Editing a minibinder against aminopyrimidine aminohydrolase

How does a small helical protein cover a surface that mixes oily side chains with charged ones? Burying nonpolar groups is generally favorable, but a charge stripped of its water needs a partner. That is the problem at this largely helical site on our target, aminopyrimidine aminohydrolase from Pseudomonadota.

The target sequence: MPSPFIDIIPENSLFGRLRANAPDVWQSYVDHEFVRKLGNGTLPQECFRHYLIQDYLFLIQFARAYALAVYKADDLAAMRQFSQTVSAILDMEMSLHLDFCKGWGLAESDIVSQPESRATVGYTRYVLEKGHQGDIIDLHVALMPCMVGYAEIANRLMAASDTKLEGNPYRAWIEMYASEDFQNVARAEITLLDALAEKRGGEARIADLTQTFAMASRLEADFWQMGIDLAK

The starting binder, 77 residues long: SDLALLIAIAFFKALIFFFIALSFSSSFDDDDDDAGKDRKKILRRMMKDLRRAARDGDPESAARDLRKVMRFVRRRQ

All structures and binding outcomes here are computed predictions, with nothing measured in an experiment.

At the outset, the binder's first helix supplies most of the interface. Its nonpolar side chains lie against the target, while its Lys13 forms a salt bridge with target Asp55. Arginines on the second and third helices pair with target Asp99 and Asp181. Each round edits the best binder so far, called the reference, and is judged against it.

Round 1. With glutamate in place of Asp2 and methionine in place of Phe11, how well does the binder bind? Result: Better, by prediction, and both edits enter the reference. Near the start of the first helix, Asp2 only grazes target Gln45. Glutamate, one carbon longer, hydrogen-bonds to it, forms a salt bridge with target Arg49 and rests against target Trp104. Met11 keeps the phenylalanine's target partners, Ala172, Trp173 and Met176. The acid's extra reach is a plausible explanation, though the edits are not tested separately.

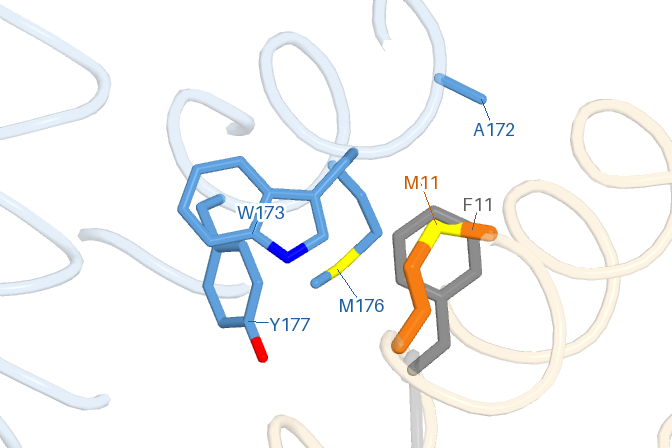
Methionine in place of Phe11 near target Ala172, Trp173 and Met176, with the old side chain gray, the new one orange and target residues blue. Throughout, dashed lines are the polar contacts of just the one model drawn; the text follows the consensus of the predictions, so the two can differ.

Round 2. Can you tell how binding shifts, if at all, with lysine in place of Glu2? Result: Predicted binding shifts downward, and the reference stands. The links to target Arg49 and Trp104 disappear, and the hydrogen bond to target Gln45 fades to a faint touch. A positive side chain probably suits the neighborhood of an arginine less well than a negative one.

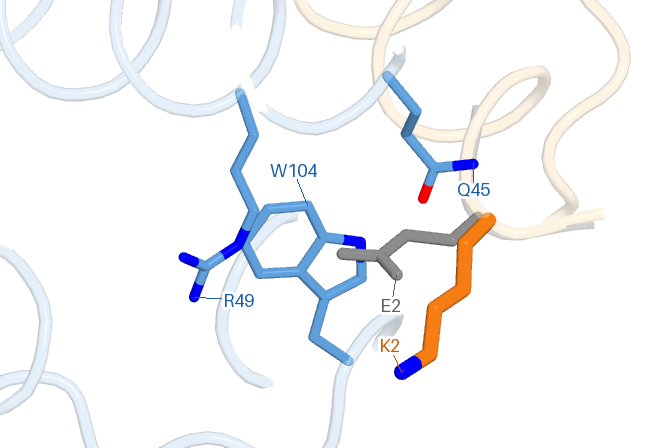
Lysine in place of Glu2, with target Gln45, Arg49 and Trp104.

Round 3. Is serine in place of Arg74 expected to increase affinity? Result: No; little change is expected, and the edit is not kept. On the third helix, Arg74 merely brushes target Asp181 and Asn184, and serine makes no lasting contact. Despite the nearby acid, this arginine seems to contribute little.

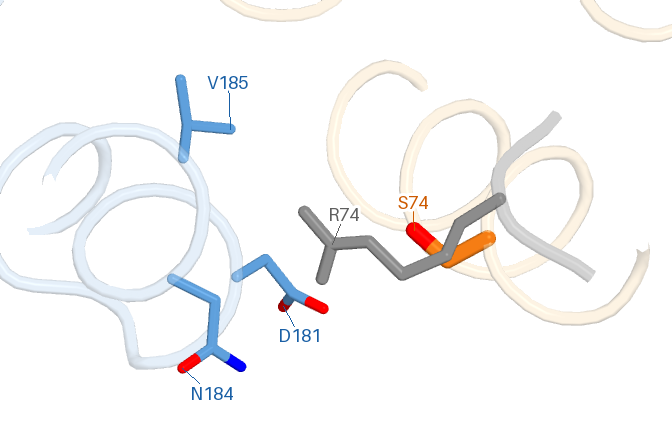
Serine in place of Arg74, with target Asp181, Asn184 and Val185.

Round 4. What is your verdict on tyrosine in place of Leu6 and glutamate in place of Arg71: tighter, looser or the same? Result: Looser, as modelled, so neither is kept. On the first helix, tyrosine retains leucine's target partners, Phe48, Arg49, Leu52 and Trp104, and adds a hydrogen bond to Arg49. However, binder Glu2 loses its hydrogen bond to target Gln45. On the third helix, Glu71 gives up the arginine's salt bridge with target Asp181. Either the bulkier ring or the reversed charge could be responsible.

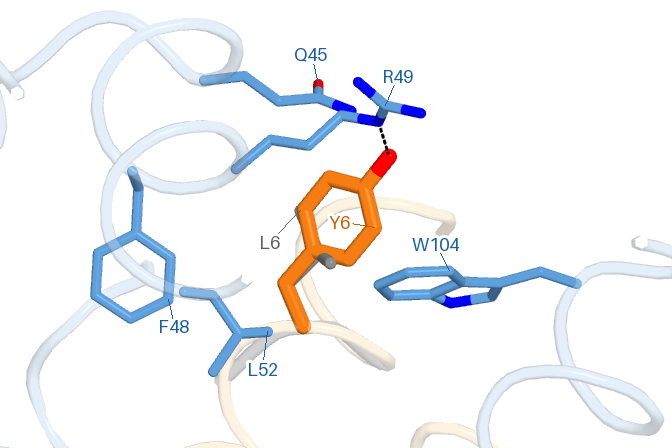
Tyrosine in place of Leu6, with target Phe48, Arg49, Leu52 and Trp104.

Round 5. How is the interaction altered by methionine in place of Leu5, glycine in place of Ala10, serine in place of Phe12 and alanine in place of Phe18? Result: The predicted interaction is enhanced, and all four first-helix edits carry forward. Position 5 moves from target Gly103 to Trp104. Gly10 trades alanine's packing against target Phe48 and Leu52 for a backbone hydrogen bond to target Tyr177. Ser12 leaves target Met92 but hydrogen-bonds to target Glu93, while Ala18 nearly loses touch with target Val185. Smaller side chains may let the helix settle more comfortably, but no single edit can claim the gain.

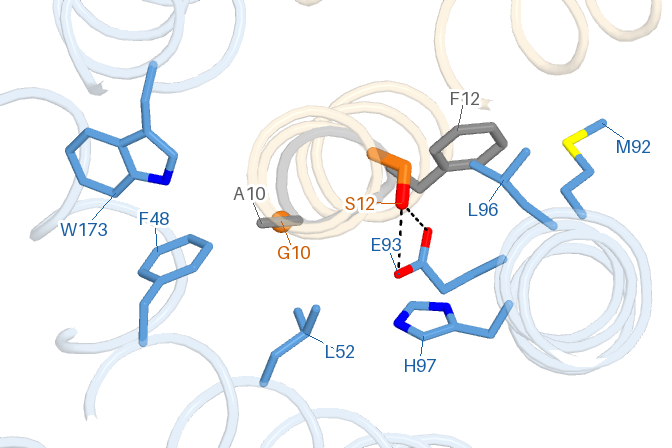
Glycine in place of Ala10 and serine in place of Phe12, with target Phe48, Leu52, Met92, Glu93 and Leu96.

Round 6. After we put tryptophan in place of Glu2 and arginine in place of Leu3, how well does the binder bind? Result: Far less well, by prediction; the reference stands. Tryptophan leans on target Arg49 but lacks glutamate's salt bridge and hydrogen bond. Arg3 stays against target Gln45 and Pro169 while losing Tyr170. Removing a paired charge and introducing an unpaired one may both be costly.

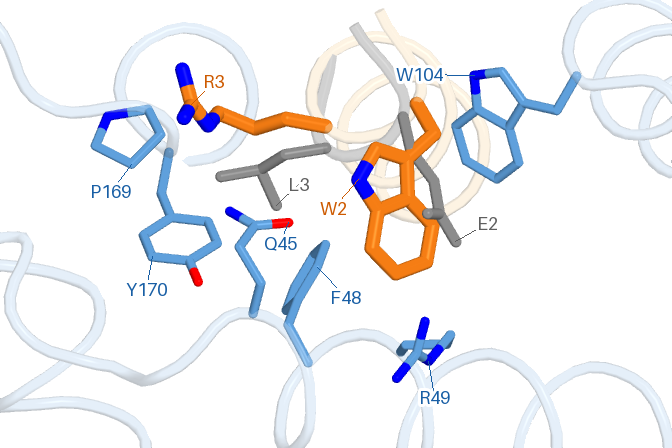
Tryptophan in place of Glu2 and arginine in place of Leu3, with target Gln45, Arg49, Pro169 and Tyr170.

Round 7. Which way, if any, does binding shift with methionine in place of Glu2 and arginine in place of Met70? Result: Sharply downward in the prediction, and both are dropped. The variant cannot be placed reliably, so we can reason only from the old contacts. Methionine cannot reproduce the salt bridge to target Arg49, and arginine brings a charge where the third helix meets the target's nonpolar Phe182 and Val185, albeit beside Asp181.

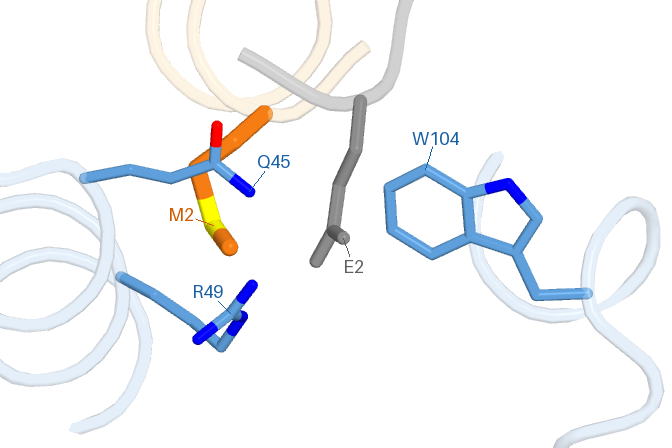
Methionine in place of Glu2, with the variant laid onto the earlier design's pose near target Gln45, Arg49 and Trp104.

Round 8. Should we expect higher affinity from methionine in place of Leu3 and lysine in place of Leu43? Result: No; a decrease is expected, and neither is kept. Met3 touches the same target residues as leucine: Gln45, Pro169 and Tyr170. Position 43, on the binder's second helix, has no persistent target contact before or after. The contacts do not explain this loss.

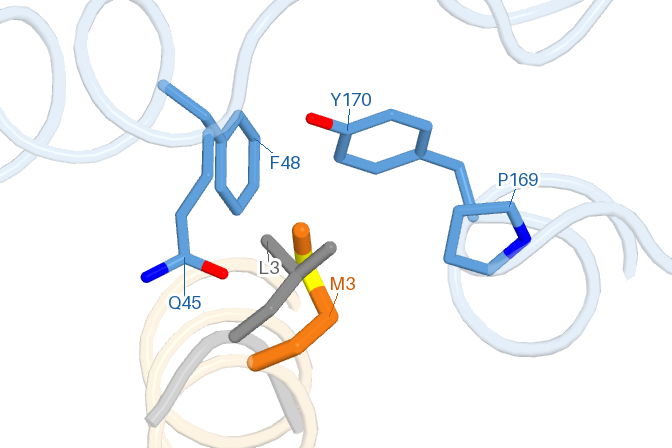
Methionine in place of Leu3, with target Gln45, Pro169 and Tyr170.

Round 9. Is binding tighter, looser or the same with glutamine in place of Ser23 and alanine in place of Phe24? Result: Tighter, as computed, giving a new reference. At the far end of the first helix, glutamine reaches target Gln81 and Gln84, where serine has no regular partner. Alanine keeps the ring's contact with target Leu192, and both new residues make backbone hydrogen bonds to target Gln81. Redistributing bulk may seat this end better.

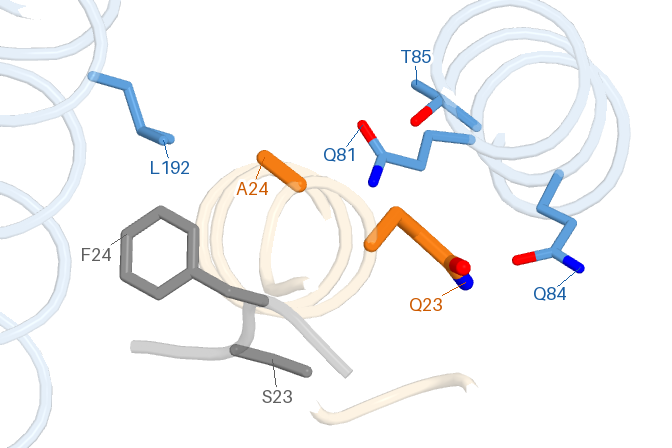
Glutamine in place of Ser23 and alanine in place of Phe24, with the old binder laid onto the new pose near target Gln81, Gln84 and Leu192.

Round 10. What happens to the interaction with threonine in place of Ser12, lysine in place of Arg51, valine in place of Leu66 and glutamine in place of Met70? Result: The modelled interaction is greatly diminished; the reference stands. Threonine preserves the hydrogen bond to target Glu93, but the other positions disengage. Lys51 loses the salt bridge to target Asp99, Val66 loses already marginal contacts, and Gln70 leaves target Met176, Asp181 and Phe182. Lost support from the second and third helices is a likely cause.

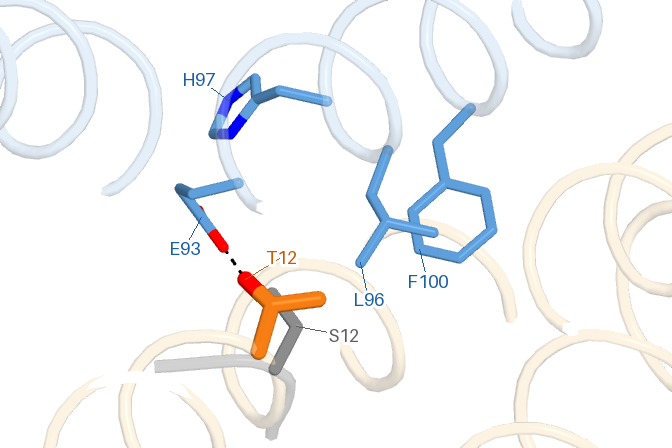
Threonine in place of Ser12, with target Glu93, Leu96, His97 and Phe100.

Round 11. With isoleucine in place of Ala54, how well does the binder bind? Result: Better, by prediction, and the edit joins the reference. On the second helix, alanine sits against target Asp99 and Phe100, whereas isoleucine only skims target Leu96 and Phe100. Those contacts hardly explain a gain. The larger side chain may act indirectly, since first-helix contacts also change, with binder Ile7 reaching target Phe48 and binder Ile9 exchanging target Leu52 for Leu96.

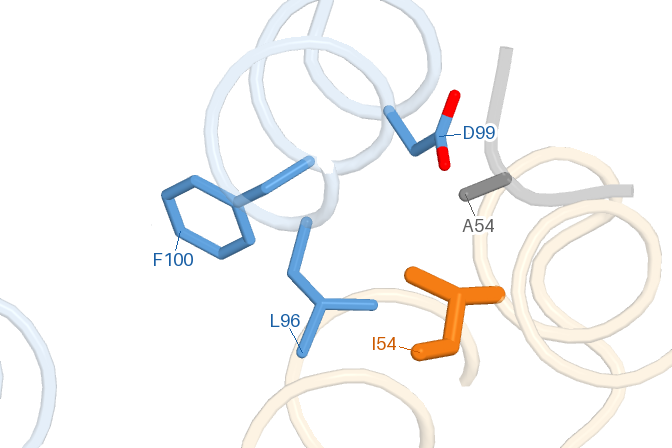
Isoleucine in place of Ala54, with target Leu96, Asp99 and Phe100.

Round 12. Can you say how binding shifts with glycine in place of Met11, arginine in place of Ser12, alanine in place of Ile16 and leucine in place of Phe19? Result: Predicted binding falls steeply, and nothing is kept. No trustworthy bound arrangement emerges. In the reference, Met11 covers target Trp173 and Met176, Ile16 nestles among target Leu59, Phe62, Ile89 and Met92, and Phe19 also meets that Met92. Shrinking them probably removes important nonpolar packing, while Arg12 adds a bulky charge near target Leu96.

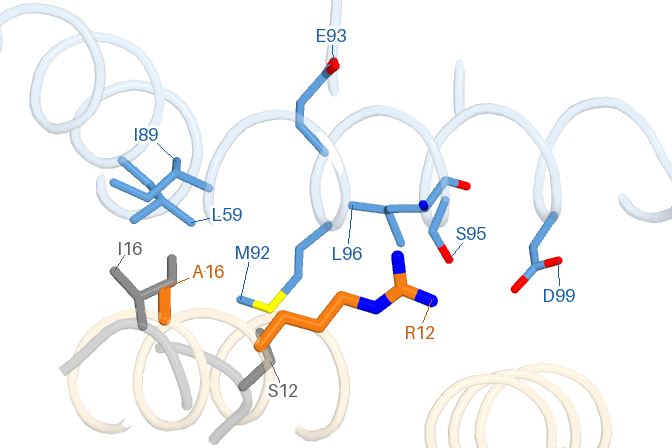
Alanine in place of Ile16 and arginine in place of Ser12, with target Leu59, Ile89, Met92, Glu93 and Leu96.

Round 13. Is arginine in place of Lys40 expected to raise affinity? Result: No; about the same affinity is expected, so lysine stays. Neither side chain holds onto the target from this second-helix position, and the exchange preserves the charge, so the target probably senses little difference.

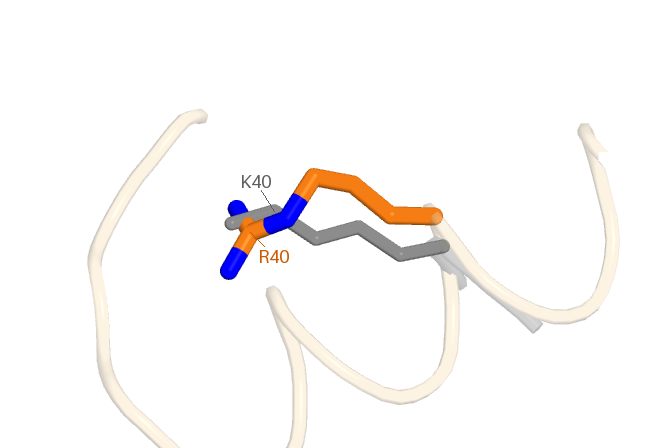
Arginine in place of Lys40, with no target residue near enough to draw.

Round 14. What is the verdict on serine in place of Gly10 and methionine in place of Ala24: tighter, looser or the same? Result: About the same, as modelled; the reference stands. Glycine lightly touches target Leu52, Trp173 and Tyr177, while serine rests against target Phe48. Neither residue at position 24 makes a consistent contact here. Position 10 appears to tolerate another small residue.

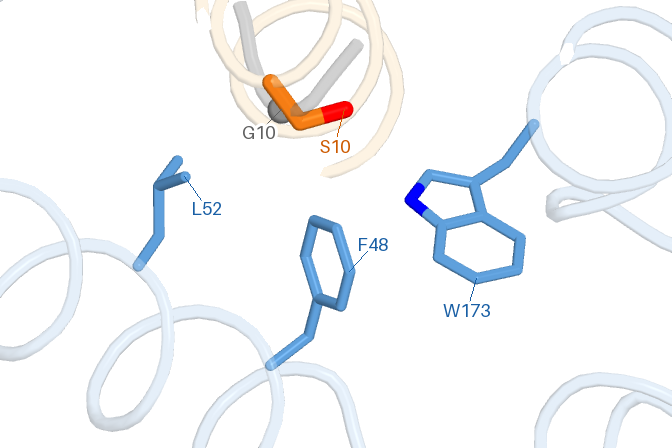
Serine in place of Gly10, with target Phe48, Leu52 and Trp173.

Round 15. How does arginine in place of Leu3, on its own, alter the interaction? Result: The predicted interaction is diminished, and leucine stays. Both side chains touch target Gln45, Pro169 and Tyr170, so the partners alone do not explain it. Leucine's compact, branched shape may fit those rings better than a long, flexible chain, which would also agree with rounds 6 and 8.

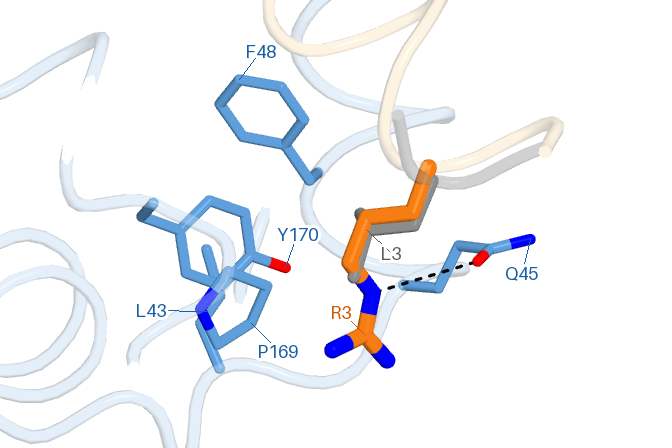
Arginine in place of Leu3, with target Gln45, Phe48, Pro169 and Tyr170.

Round 16. Given phenylalanine in place of Arg67 and leucine in place of Met70, how well does the binder bind? Result: Much less well, by prediction, and the pair is discarded. Phe67 lies against target Met176 and Ser179 but forfeits the salt bridge to target Asp181. Leu70 retains Asp181 while losing target Phe182 and Val185. Binder Arg74 picks up a salt bridge to that aspartate, apparently without making up for these third-helix losses.

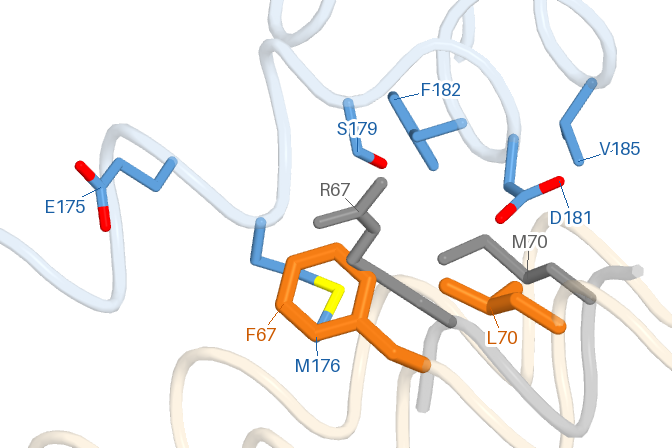
Phenylalanine in place of Arg67 and leucine in place of Met70, with target Met176, Ser179, Asp181, Phe182 and Val185.

Round 17. How does binding shift, if at all, with lysine in place of Leu3, phenylalanine in place of Ile16, arginine in place of Phe28 and alanine in place of Met70? Result: Far downward, as computed; the reference stands. The variant's placement is too uncertain to read new contacts. A ring may crowd isoleucine's space by target Leu59 and Phe62, and alanine may fall short of target Phe182. Charges also replace nonpolar groups beside target Tyr170 and, in the binder's loop, beside target Gln84. Any of these could contribute.

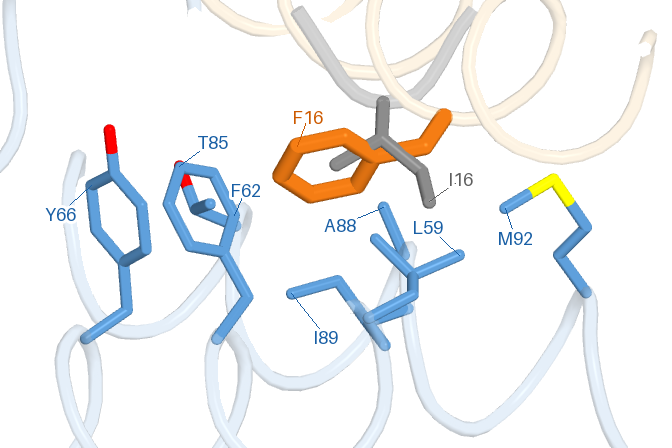
Phenylalanine in place of Ile16, with target Leu59, Phe62, Ile89 and Met92.

Round 18. Do we expect greater affinity from valine in place of Ile7, leucine in place of Met70, serine in place of Arg74 and leucine in place of Gln77? Result: Yes, an increase is expected, and all four are kept. Val7 retains target Tyr170 and trades Phe48 and Pro169 for Ala172 and Trp173. Leu70 gains target Met176 and leaves Val185, which Leu77 now covers from the previously unengaged chain end. Ser74 hydrogen-bonds to target Asn184, which arginine only rests against, and to the backbone of target Asp181. Ser74 is neutral in round 3 and Leu70 belongs to a losing pair in round 16, so their value may depend on their neighbors.

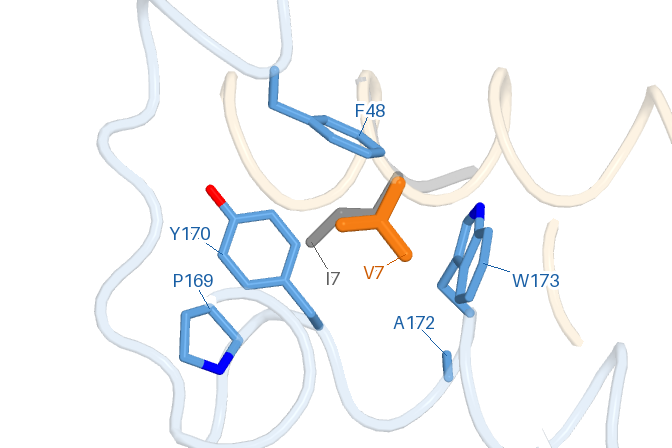
Valine in place of Ile7, with target Phe48, Pro169, Tyr170, Ala172 and Trp173.

The design from round 18 is the best overall, predicted to bind far better than the start, with a confidently modelled interface.

Its sequence: SELAMLVAIGMSKALIFAFIALQASSSFDDDDDDAGKDRKKILRRMMKDLRRAIRDGDPESAARDLRKVLRFVSRRL

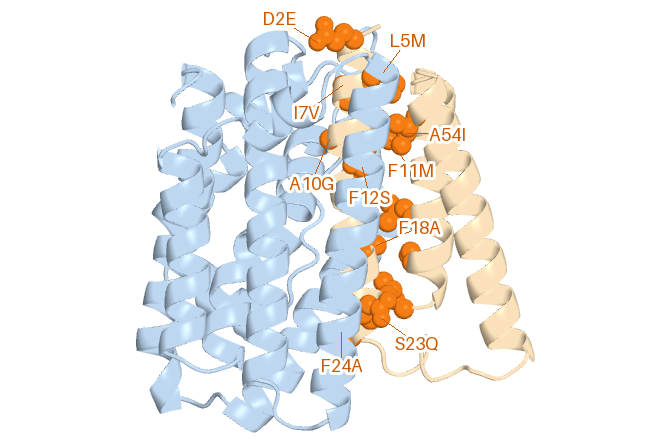
The whole final complex, with the target pale blue, the binder pale orange and side chains that differ from the start as orange spheres.

So what does this target want? The predictions favor a largely nonpolar first helix, with Leu3 against target Pro169 and Tyr170, Leu6 and Ile9 by target Leu52, Met11 on target Met176, and Ile16, Phe17 and Ile20 around target Phe62. Small residues are accommodated at binder positions 10, 12, 18 and 24. Charges do best with partners, most clearly Glu2 with target Arg49. Binder Lys13, never edited, pairs with target Asp55, Arg51 and Arg55 with target Asp99, and Arg71 with target Asp181.

On the supporting helices, the predictions favor isoleucine over alanine at position 54, and methionine or leucine at position 70, facing target Phe182. They argue directly against lysine at binder position 2 and arginine at position 3. Less certainly, because those edits come in groups, they argue against resizing Ile16, making position 70 polar or tiny, and replacing the binder's Arg51, Arg67 or Arg71.